Changing a minibinder against a cupin domain

The target is a cupin type-2 domain-containing protein from the Terrabacteria group, and the sequence shown may be just one domain of it.

Target sequence: MTVVHGDQLHDIETPGGNAGAGMATPSRGATEVSVIRQRQGPGGINPPHTHDREEVMVLLAGTVTLTVEEEPVALRPGDAAIVPPGTSHKVETTGSEPAQWLIVAPVGVRYFHAGGEEGFPPWSR

The site is a surface of strands and loops with a short helical stretch, and a helical minibinder of 64 residues lies against it.

Starting binder: MKTYKEKYKELKKALKKKYPDISDEDIYDAIEAYWWGSGEDPTESKLSTEEEAEIVFEIYKKMQ

The two are predicted to dock like this:
């Protein structure tokens, strides 16, 4: 059994107030299910992207608009979204508070930038 | 318009020239962090390769 304490994670901070941290990821011993924590400042945008596996987004704080295949849906803390494989989606922080959410996906999930190029976010290691 | 592959090659080349001790793995991770966290499509950036390389290097330092 491994416990990962969220207040001891080191976010990888990027321009624009976006940050990511691996919680339950392969480098920490996860073998089947991974969890990434993300934070996005007010007005921030997580641009369109896809995954090759199912992804669940669980919103913990703030408010966001999740746009799936050009259809916007507002999420509030406590909401979860199930994003099928290969489905383009974008996340916009809409309130005056930072948004924070979890991404839950199978270990080995692959990530694709807009336009189809594969990339690997370092917080997913 | 440049592709992701072309932009990656240019950024890696600029970083290696200016900061030769950064490993290929760390360069890849810093560039990807920049791209996933910037809030924009990297193929549409108006920044010069040198400007982007400085941003990537600052991210690399924070990842250490």
């Amino acid at each position: 059994m491994t416990v990962v304490h969220g207040d001891q994670l080191h976010d990888i901070e990027t321009p624009g107030g976006n940050a990511g941290a691996g919680m339950a990821t392969p480098s920490r011993g996860a073998t089947e299910v991974s969890v990434i924590r993300q934070r996005q400042g007010p007005g921030g945008i997580n641009p369109p992207h896809t995954h090759d596996r199912e992804e669940v987004m669980v919103l913990l704080a703030g408010t966001v608009t999740l746009t799936v295949e050009e259809e916007p849906v507002a999420l509030r803390p406590g909401d979860a979204a199930i994003v099928p494989p290969g489905t383009s989606h974008k996340v916009e922080t809409t309130g005056s508070e930072p948004a924070q959410w979890l991404i839950v996906a199978p270990v080995g999930v692959r990530y694709f930038h807009a336009g189809g190029e594969e990339g690997f976010p370092p917080w997913s290691r | 318009m440049k592709t992701y592959k072309e932009k990656y090659k240019e950024l890696k080349k600029a970083l290696k020239k200016k900061y030769p001790d950064i490993s290929d793995e760390d360069i890849y991770d810093a560039i990807e962090a920049y791209w996933w966290g910037s809030g924009e499509d990297p193929t549409e950036s108006k920044l010069s390769t040198e400007e982007e390389a400085e941003i990537v290097f600052e991210i690399y330092k924070k990842m250490q």

At the outset, the binder's second helix meets target residues including T14, N18, Y111 to H113, G119 to W123 and R125. Its first helix reaches target H113 and E117, and its third rests near target I12 and P15. All structures here are computed, and the outcomes come from evaluating those modelled interfaces rather than from measurements.

1. What does E32L do in the binder's second helix? The change is predicted to be very damaging. The original glutamate hydrogen bonds to target H113 and the backbone of F120 while lying against G119 and F120. Leucine's side chain cannot form such bonds, which may be why the mutant has no reliable placement on the target.

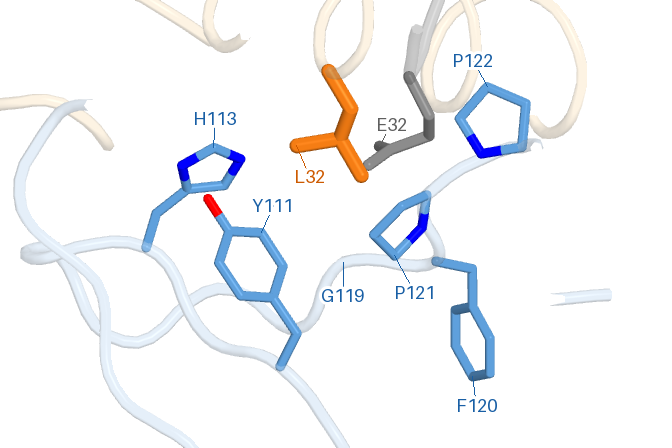
E32L is shown near target H113, G119 and F120, with the old side chain gray, the new one orange and the target's residues blue. Throughout, dashed lines are the polar contacts of just the one model drawn; the text goes by what most predictions agree on, which may be fewer bonds.

2. How does reversing the charge with E32K turn out? The predicted effect is strongly negative, and the binder's position becomes uncertain. Lysine is polar, but its longer, positively charged side chain cannot accept a hydrogen bond. It is probably a poor match for the spot glutamate occupies between target H113 and F120.

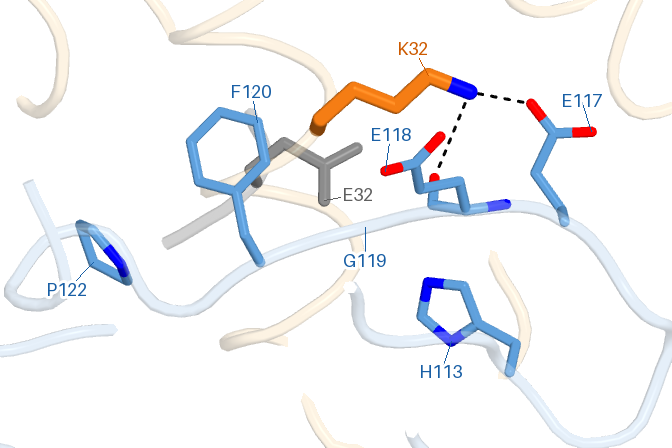
E32K is shown with target H113, E117, E118 and F120.

3. What happens when D29N removes a charge from the second helix? This change is predicted to be tolerated. Aspartate touches target P122 and forms a salt bridge with R125, whereas asparagine hydrogen bonds to R125, suggesting that the charge is dispensable. Elsewhere, binder G39 and E40 gain backbone hydrogen bonds with target I45, and binder Y28 loses its bond to target F120. With no net gain, D29 stays.

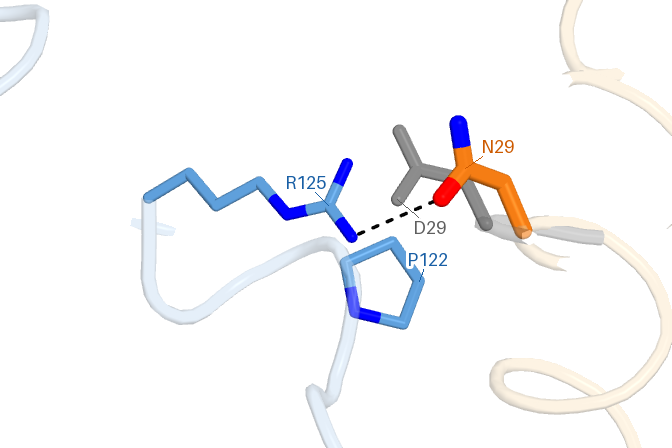
D29N appears beside target P122 and R125.

4. What comes of shortening a side chain with E32D? It is expected to hurt badly, and no convincing complex emerges. Aspartate keeps the negative charge but is shorter than glutamate by one methylene group. Charge alone therefore seems insufficient, and the side chain may need its full length to reach target H113 and the F120 backbone.

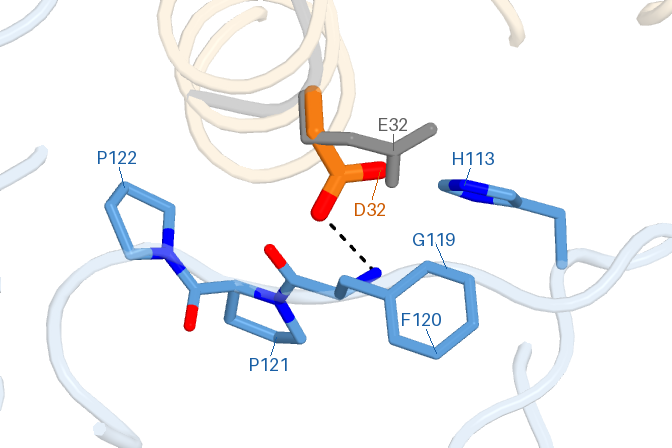
E32D is drawn with target H113, G119 and F120.

5. How does the second helix respond to A33P? A large loss of affinity is predicted, with no dependable binding arrangement. Alanine favors helices and fits its small methyl group against target P122. Proline lacks the backbone amide hydrogen that a helix uses for bonding, so it likely distorts the segment carrying most of the interface.

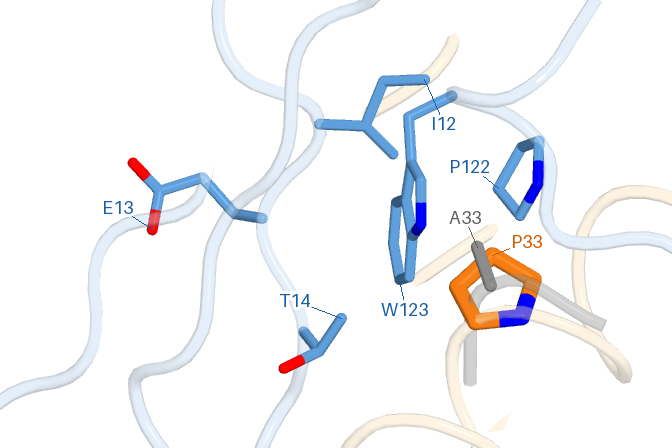
A33P is shown near target T14, P122 and W123.

6. What does an aromatic ring do in E32Y? The change is expected to reduce affinity, and the mutant cannot be placed with confidence. Tyrosine offers a hydroxyl group, but at the end of a bulky, rigid ring. That shape probably cannot reproduce the way glutamate fits against target H113, G119 and F120.

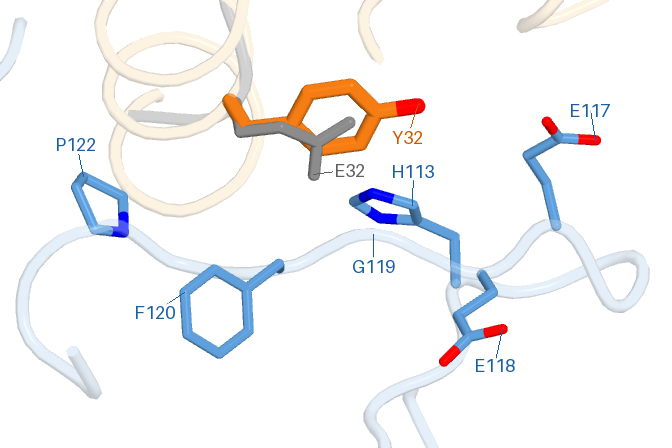
E32Y appears among target H113, E118, G119 and F120.

7. What follows when Y4F removes a hydroxyl from the first helix? The predicted effect is neutral. The ring still rests on target H113, although it no longer touches E117. Other contacts shift both ways: binder W35 and P42 reach target P47, while binder Y28 loses its hydrogen bond to target F120. The hydroxyl appears to matter little in this design, and the change is not kept.

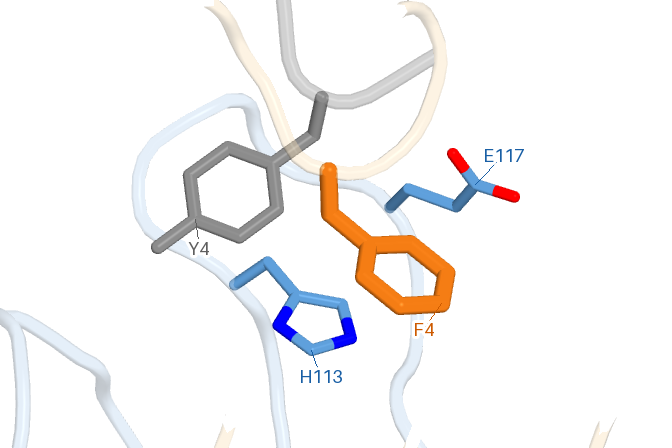
Y4F is shown with target H113 and E117, with the old binder laid onto the new pose.

8. How does the polar change I55Q fare in the third helix? It is predicted to be tolerated, without any advantage. Glutamine lies against target P15 as isoleucine does, so this contact apparently does not require a hydrophobic residue. Binder K62 gains a backbone hydrogen bond to target H10, and binder E32 loses its bond to the target's F120 backbone. The starting binder remains the best design so far.

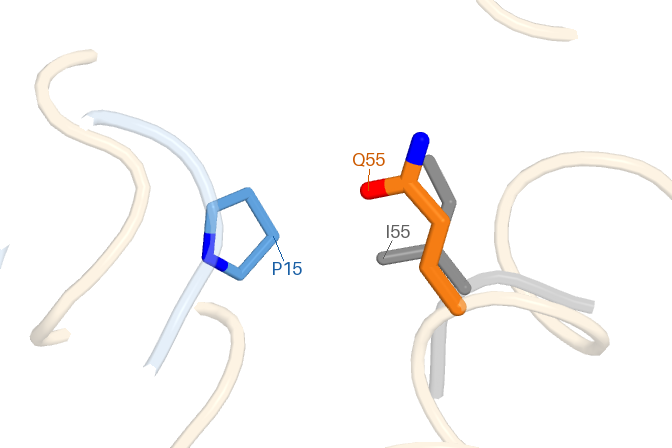
I55Q is drawn next to target P15.

9. What is the effect of E32F? It is expected to reduce affinity sharply, leaving the modelled complex unreliable. Phenylalanine brings bulk and no polar group to replace glutamate's hydrogen bonds with target H113 and F120, which plausibly accounts for the loss. The contacts do not reveal why tyrosine's predicted penalty is milder.

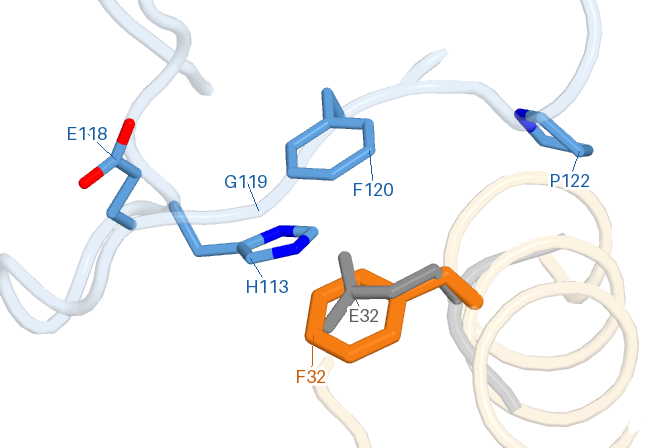
E32F is shown beside target H113, G119 and F120.

10. What happens when I59W enlarges a side chain in the third helix? The predicted effect is negative. Isoleucine sits against target P15, but with tryptophan the binder has no well-defined position. The large indole ring may crowd this part of the target or disturb the way the binder's own helices fit together.

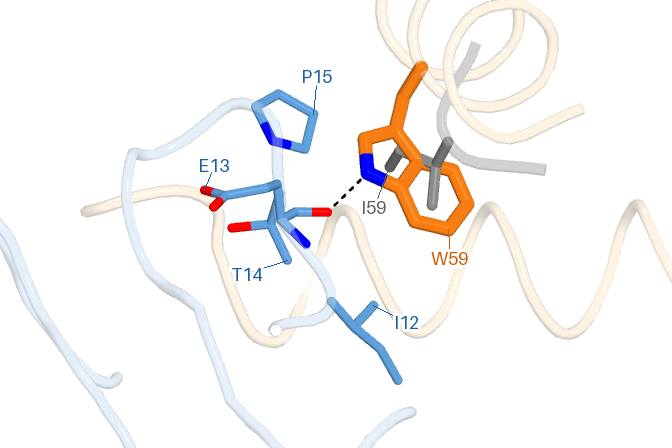
I59W appears with target I12, E13, T14 and P15.

11. What does adding a side chain through G37L do to the second helix's fit? This change is predicted to be advantageous. Glycine offers only backbone hydrogen bonds to target T14 and N18. Leucine keeps the N18 bond and nestles among target I12, T14, N18, A19 and W123, probably filling space that glycine leaves empty. Binder G39 also gains a backbone bond with target I45, and binder K62 a salt bridge with target E13, although binder E32 loses its bond to target H113. This mutant becomes the best design so far.

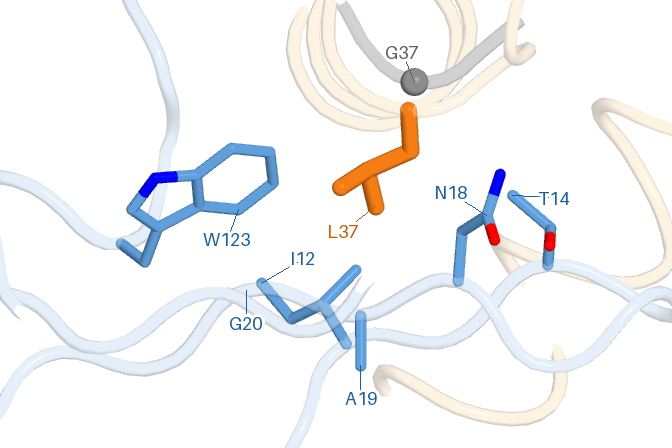
G37L is shown among target I12, T14, N18, A19 and W123.

12. With L37 in place, how does E32Q fare? It is expected to enhance affinity and is carried forward. In the preceding design, glutamate bonds to the backbone of target F120 but not to H113. Glutamine bonds to H113 instead and still touches G119 and F120, while binder Y28 regains its bond to that backbone. Glutamine shares glutamate's length, so the position seems to want a polar tip at this particular reach, with no need for a charge.

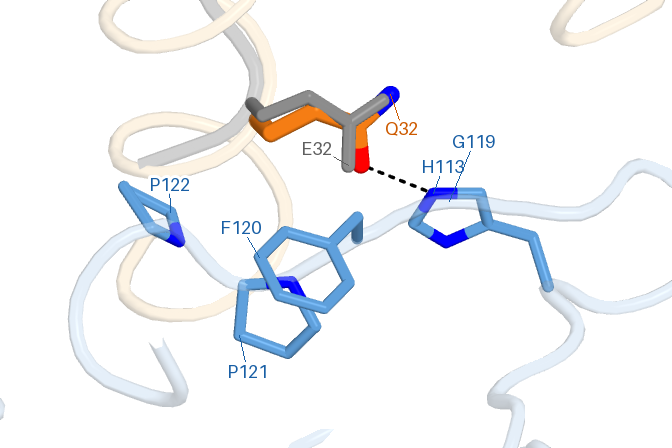
E32Q is drawn with target H113, G119 and F120.

13. What results from the smaller side chain of D29S? Predicted affinity is essentially unchanged, so D29 stays. Serine keeps the contact with target P122 and gives up the salt bridge to R125, while binder W36 picks up a hydrogen bond to the backbone of target G119. Like the asparagine mutant, this suggests that the salt bridge contributes little or is easily compensated.

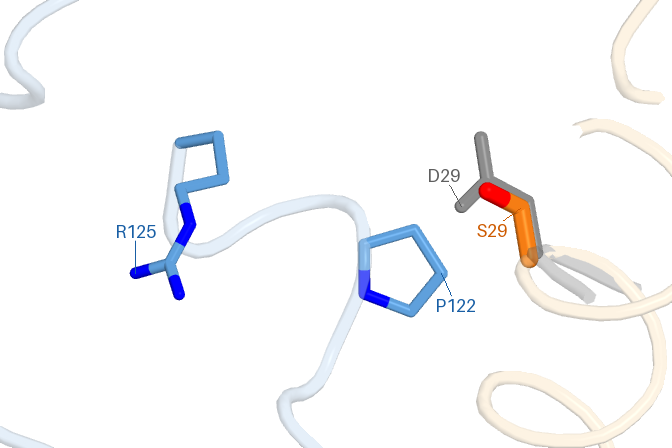
D29S appears near target P122 and R125.

14. Does moving the side chain's branch point with L37I make a difference? The change is predicted to be tolerated, with no gain. Like leucine, isoleucine touches target T14, A19 and W123 and bonds through its backbone to N18. It adds contacts with target I12 and E13 but loses G20 and the hydrogen bond to T14. Either aliphatic shape seems to fill the space, and leucine is retained.

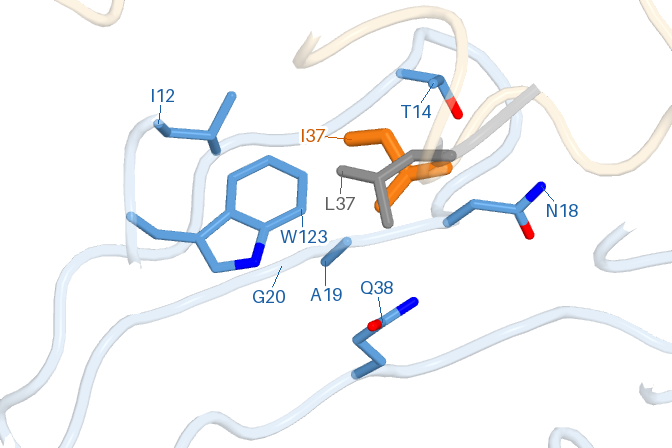
L37I is shown with target I12, T14, N18, A19 and W123.

15. How does the charge reversal D29K play out? It is predicted to be severely damaging, and no trustworthy complex results. Aspartate pairs with target R125, whereas lysine would bring a long, positive side chain close to that positive residue. Since neutral asparagine and serine are tolerated, repulsion or crowding is a likelier cause than the missing salt bridge.

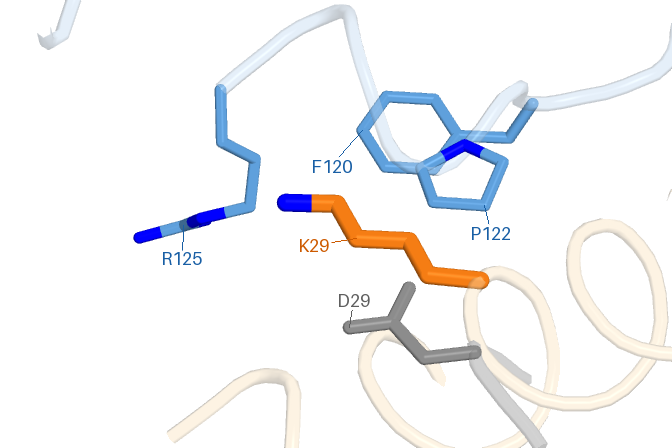
D29K is drawn beside target F120, P122 and R125.

16. What happens when W36L swaps one hydrophobic residue for another? The predicted effect is strongly negative, with the binder's placement left in doubt. From the second helix, tryptophan spreads across target H49, Y111, H113, G119, P121 and W123. Leucine is probably too small, and lacks the flat face, to fill this pocket lined with rings.

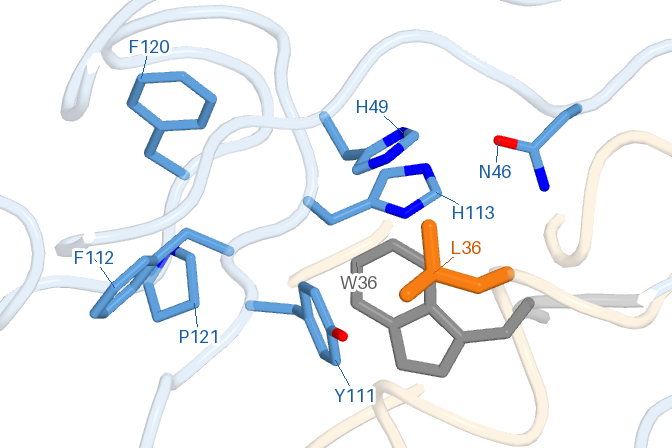
W36L appears among target H49, Y111, F112, H113 and P121.

17. What does D41V do in the loop after the binder's second helix? It is expected to help, and it joins the best design so far. Aspartate touches target P47, while valine touches both P47 and A114, nonpolar residues that plausibly suit it better than a charged group. The first helix gains contacts too: binder Y4 hydrogen bonds to the backbone of target A114, and binder K5 turns its contact with target E117 into a salt bridge.

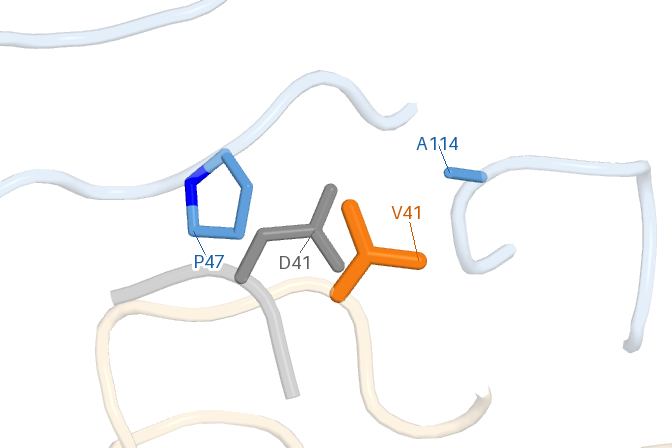
D41V is shown next to target P47 and A114.

18. How does the design respond to S38M in the second helix? This change is expected to hurt greatly, and the mutant finds no credible position on the target. Serine only grazes target N18, so its contacts do not explain a loss this large. One possibility is that there is too little room for methionine's longer side chain.

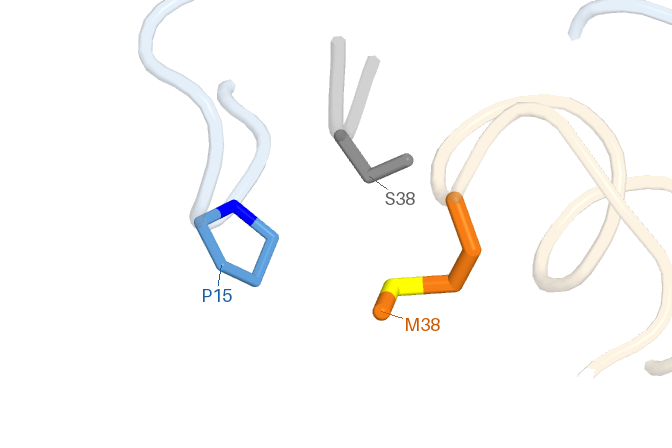
S38M is drawn with target P15.

19. What comes of introducing a ring with L37F? The change is predicted to be damaging, and leucine stays. Phenylalanine still meets target T14, N18, A19 and W123, but trades I12 and E13 for target G20 and Q38. Binder V41 also loses touch with target P47. Other contacts are gained, so the cause is unclear, though the rigid ring may fit less comfortably than a branched aliphatic side chain.

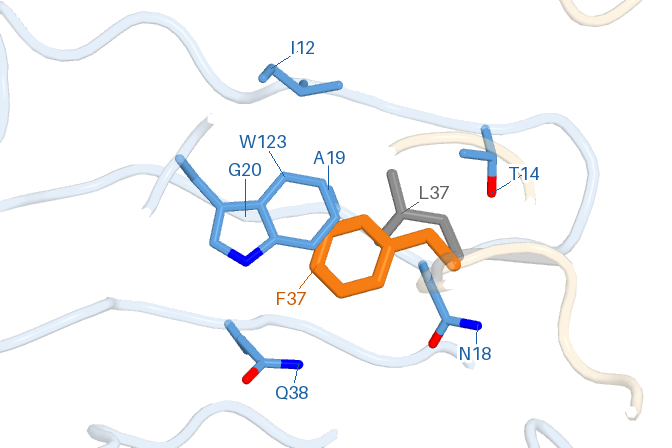
L37F appears among target T14, N18, G20, Q38 and W123.

The best design overall carries G37L, E32Q and D41V. It is predicted to be a large improvement on the starting binder, and its interface is modelled with confidence.

Final binder: MKTYKEKYKELKKALKKKYPDISDEDIYDAIQAYWWLSGEVPTESKLSTEEEAEIVFEIYKKMQ

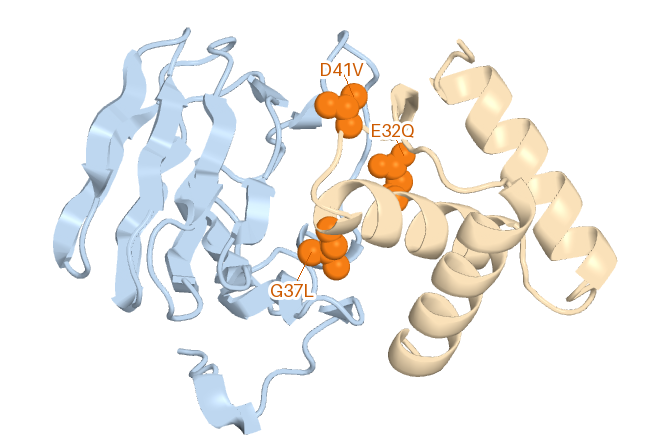
The whole final complex is shown with the target pale blue, the binder pale orange and the side chains that differ from the start as orange spheres.

What does this target want from a binder? The predictions favor an interface carried by the second helix, especially binder positions 32, 36 and 37. At 36 they favor tryptophan, whose broad ring lies among target H49, Y111, H113, P121 and W123. At 37 they favor leucine or isoleucine against target T14, A19 and W123. At 32 they favor glutamine, followed by glutamate, with a polar tip reaching toward target H113. In the adjoining loop, nonpolar valine at binder position 41 is preferred to aspartate beside target P47 and A114.

There is more freedom elsewhere in the binder. Aspartate, asparagine and serine are all predicted to be acceptable at 29, as are tyrosine and phenylalanine at 4, and isoleucine and glutamine at 55.

The predictions argue against a shorter, positive, aliphatic or aromatic side chain at binder position 32, and against lysine at 29, which faces target R125. They also disfavor proline at binder position 33, leucine at 36, glycine or phenylalanine at 37, and the added bulk of methionine at 38 or tryptophan at 59.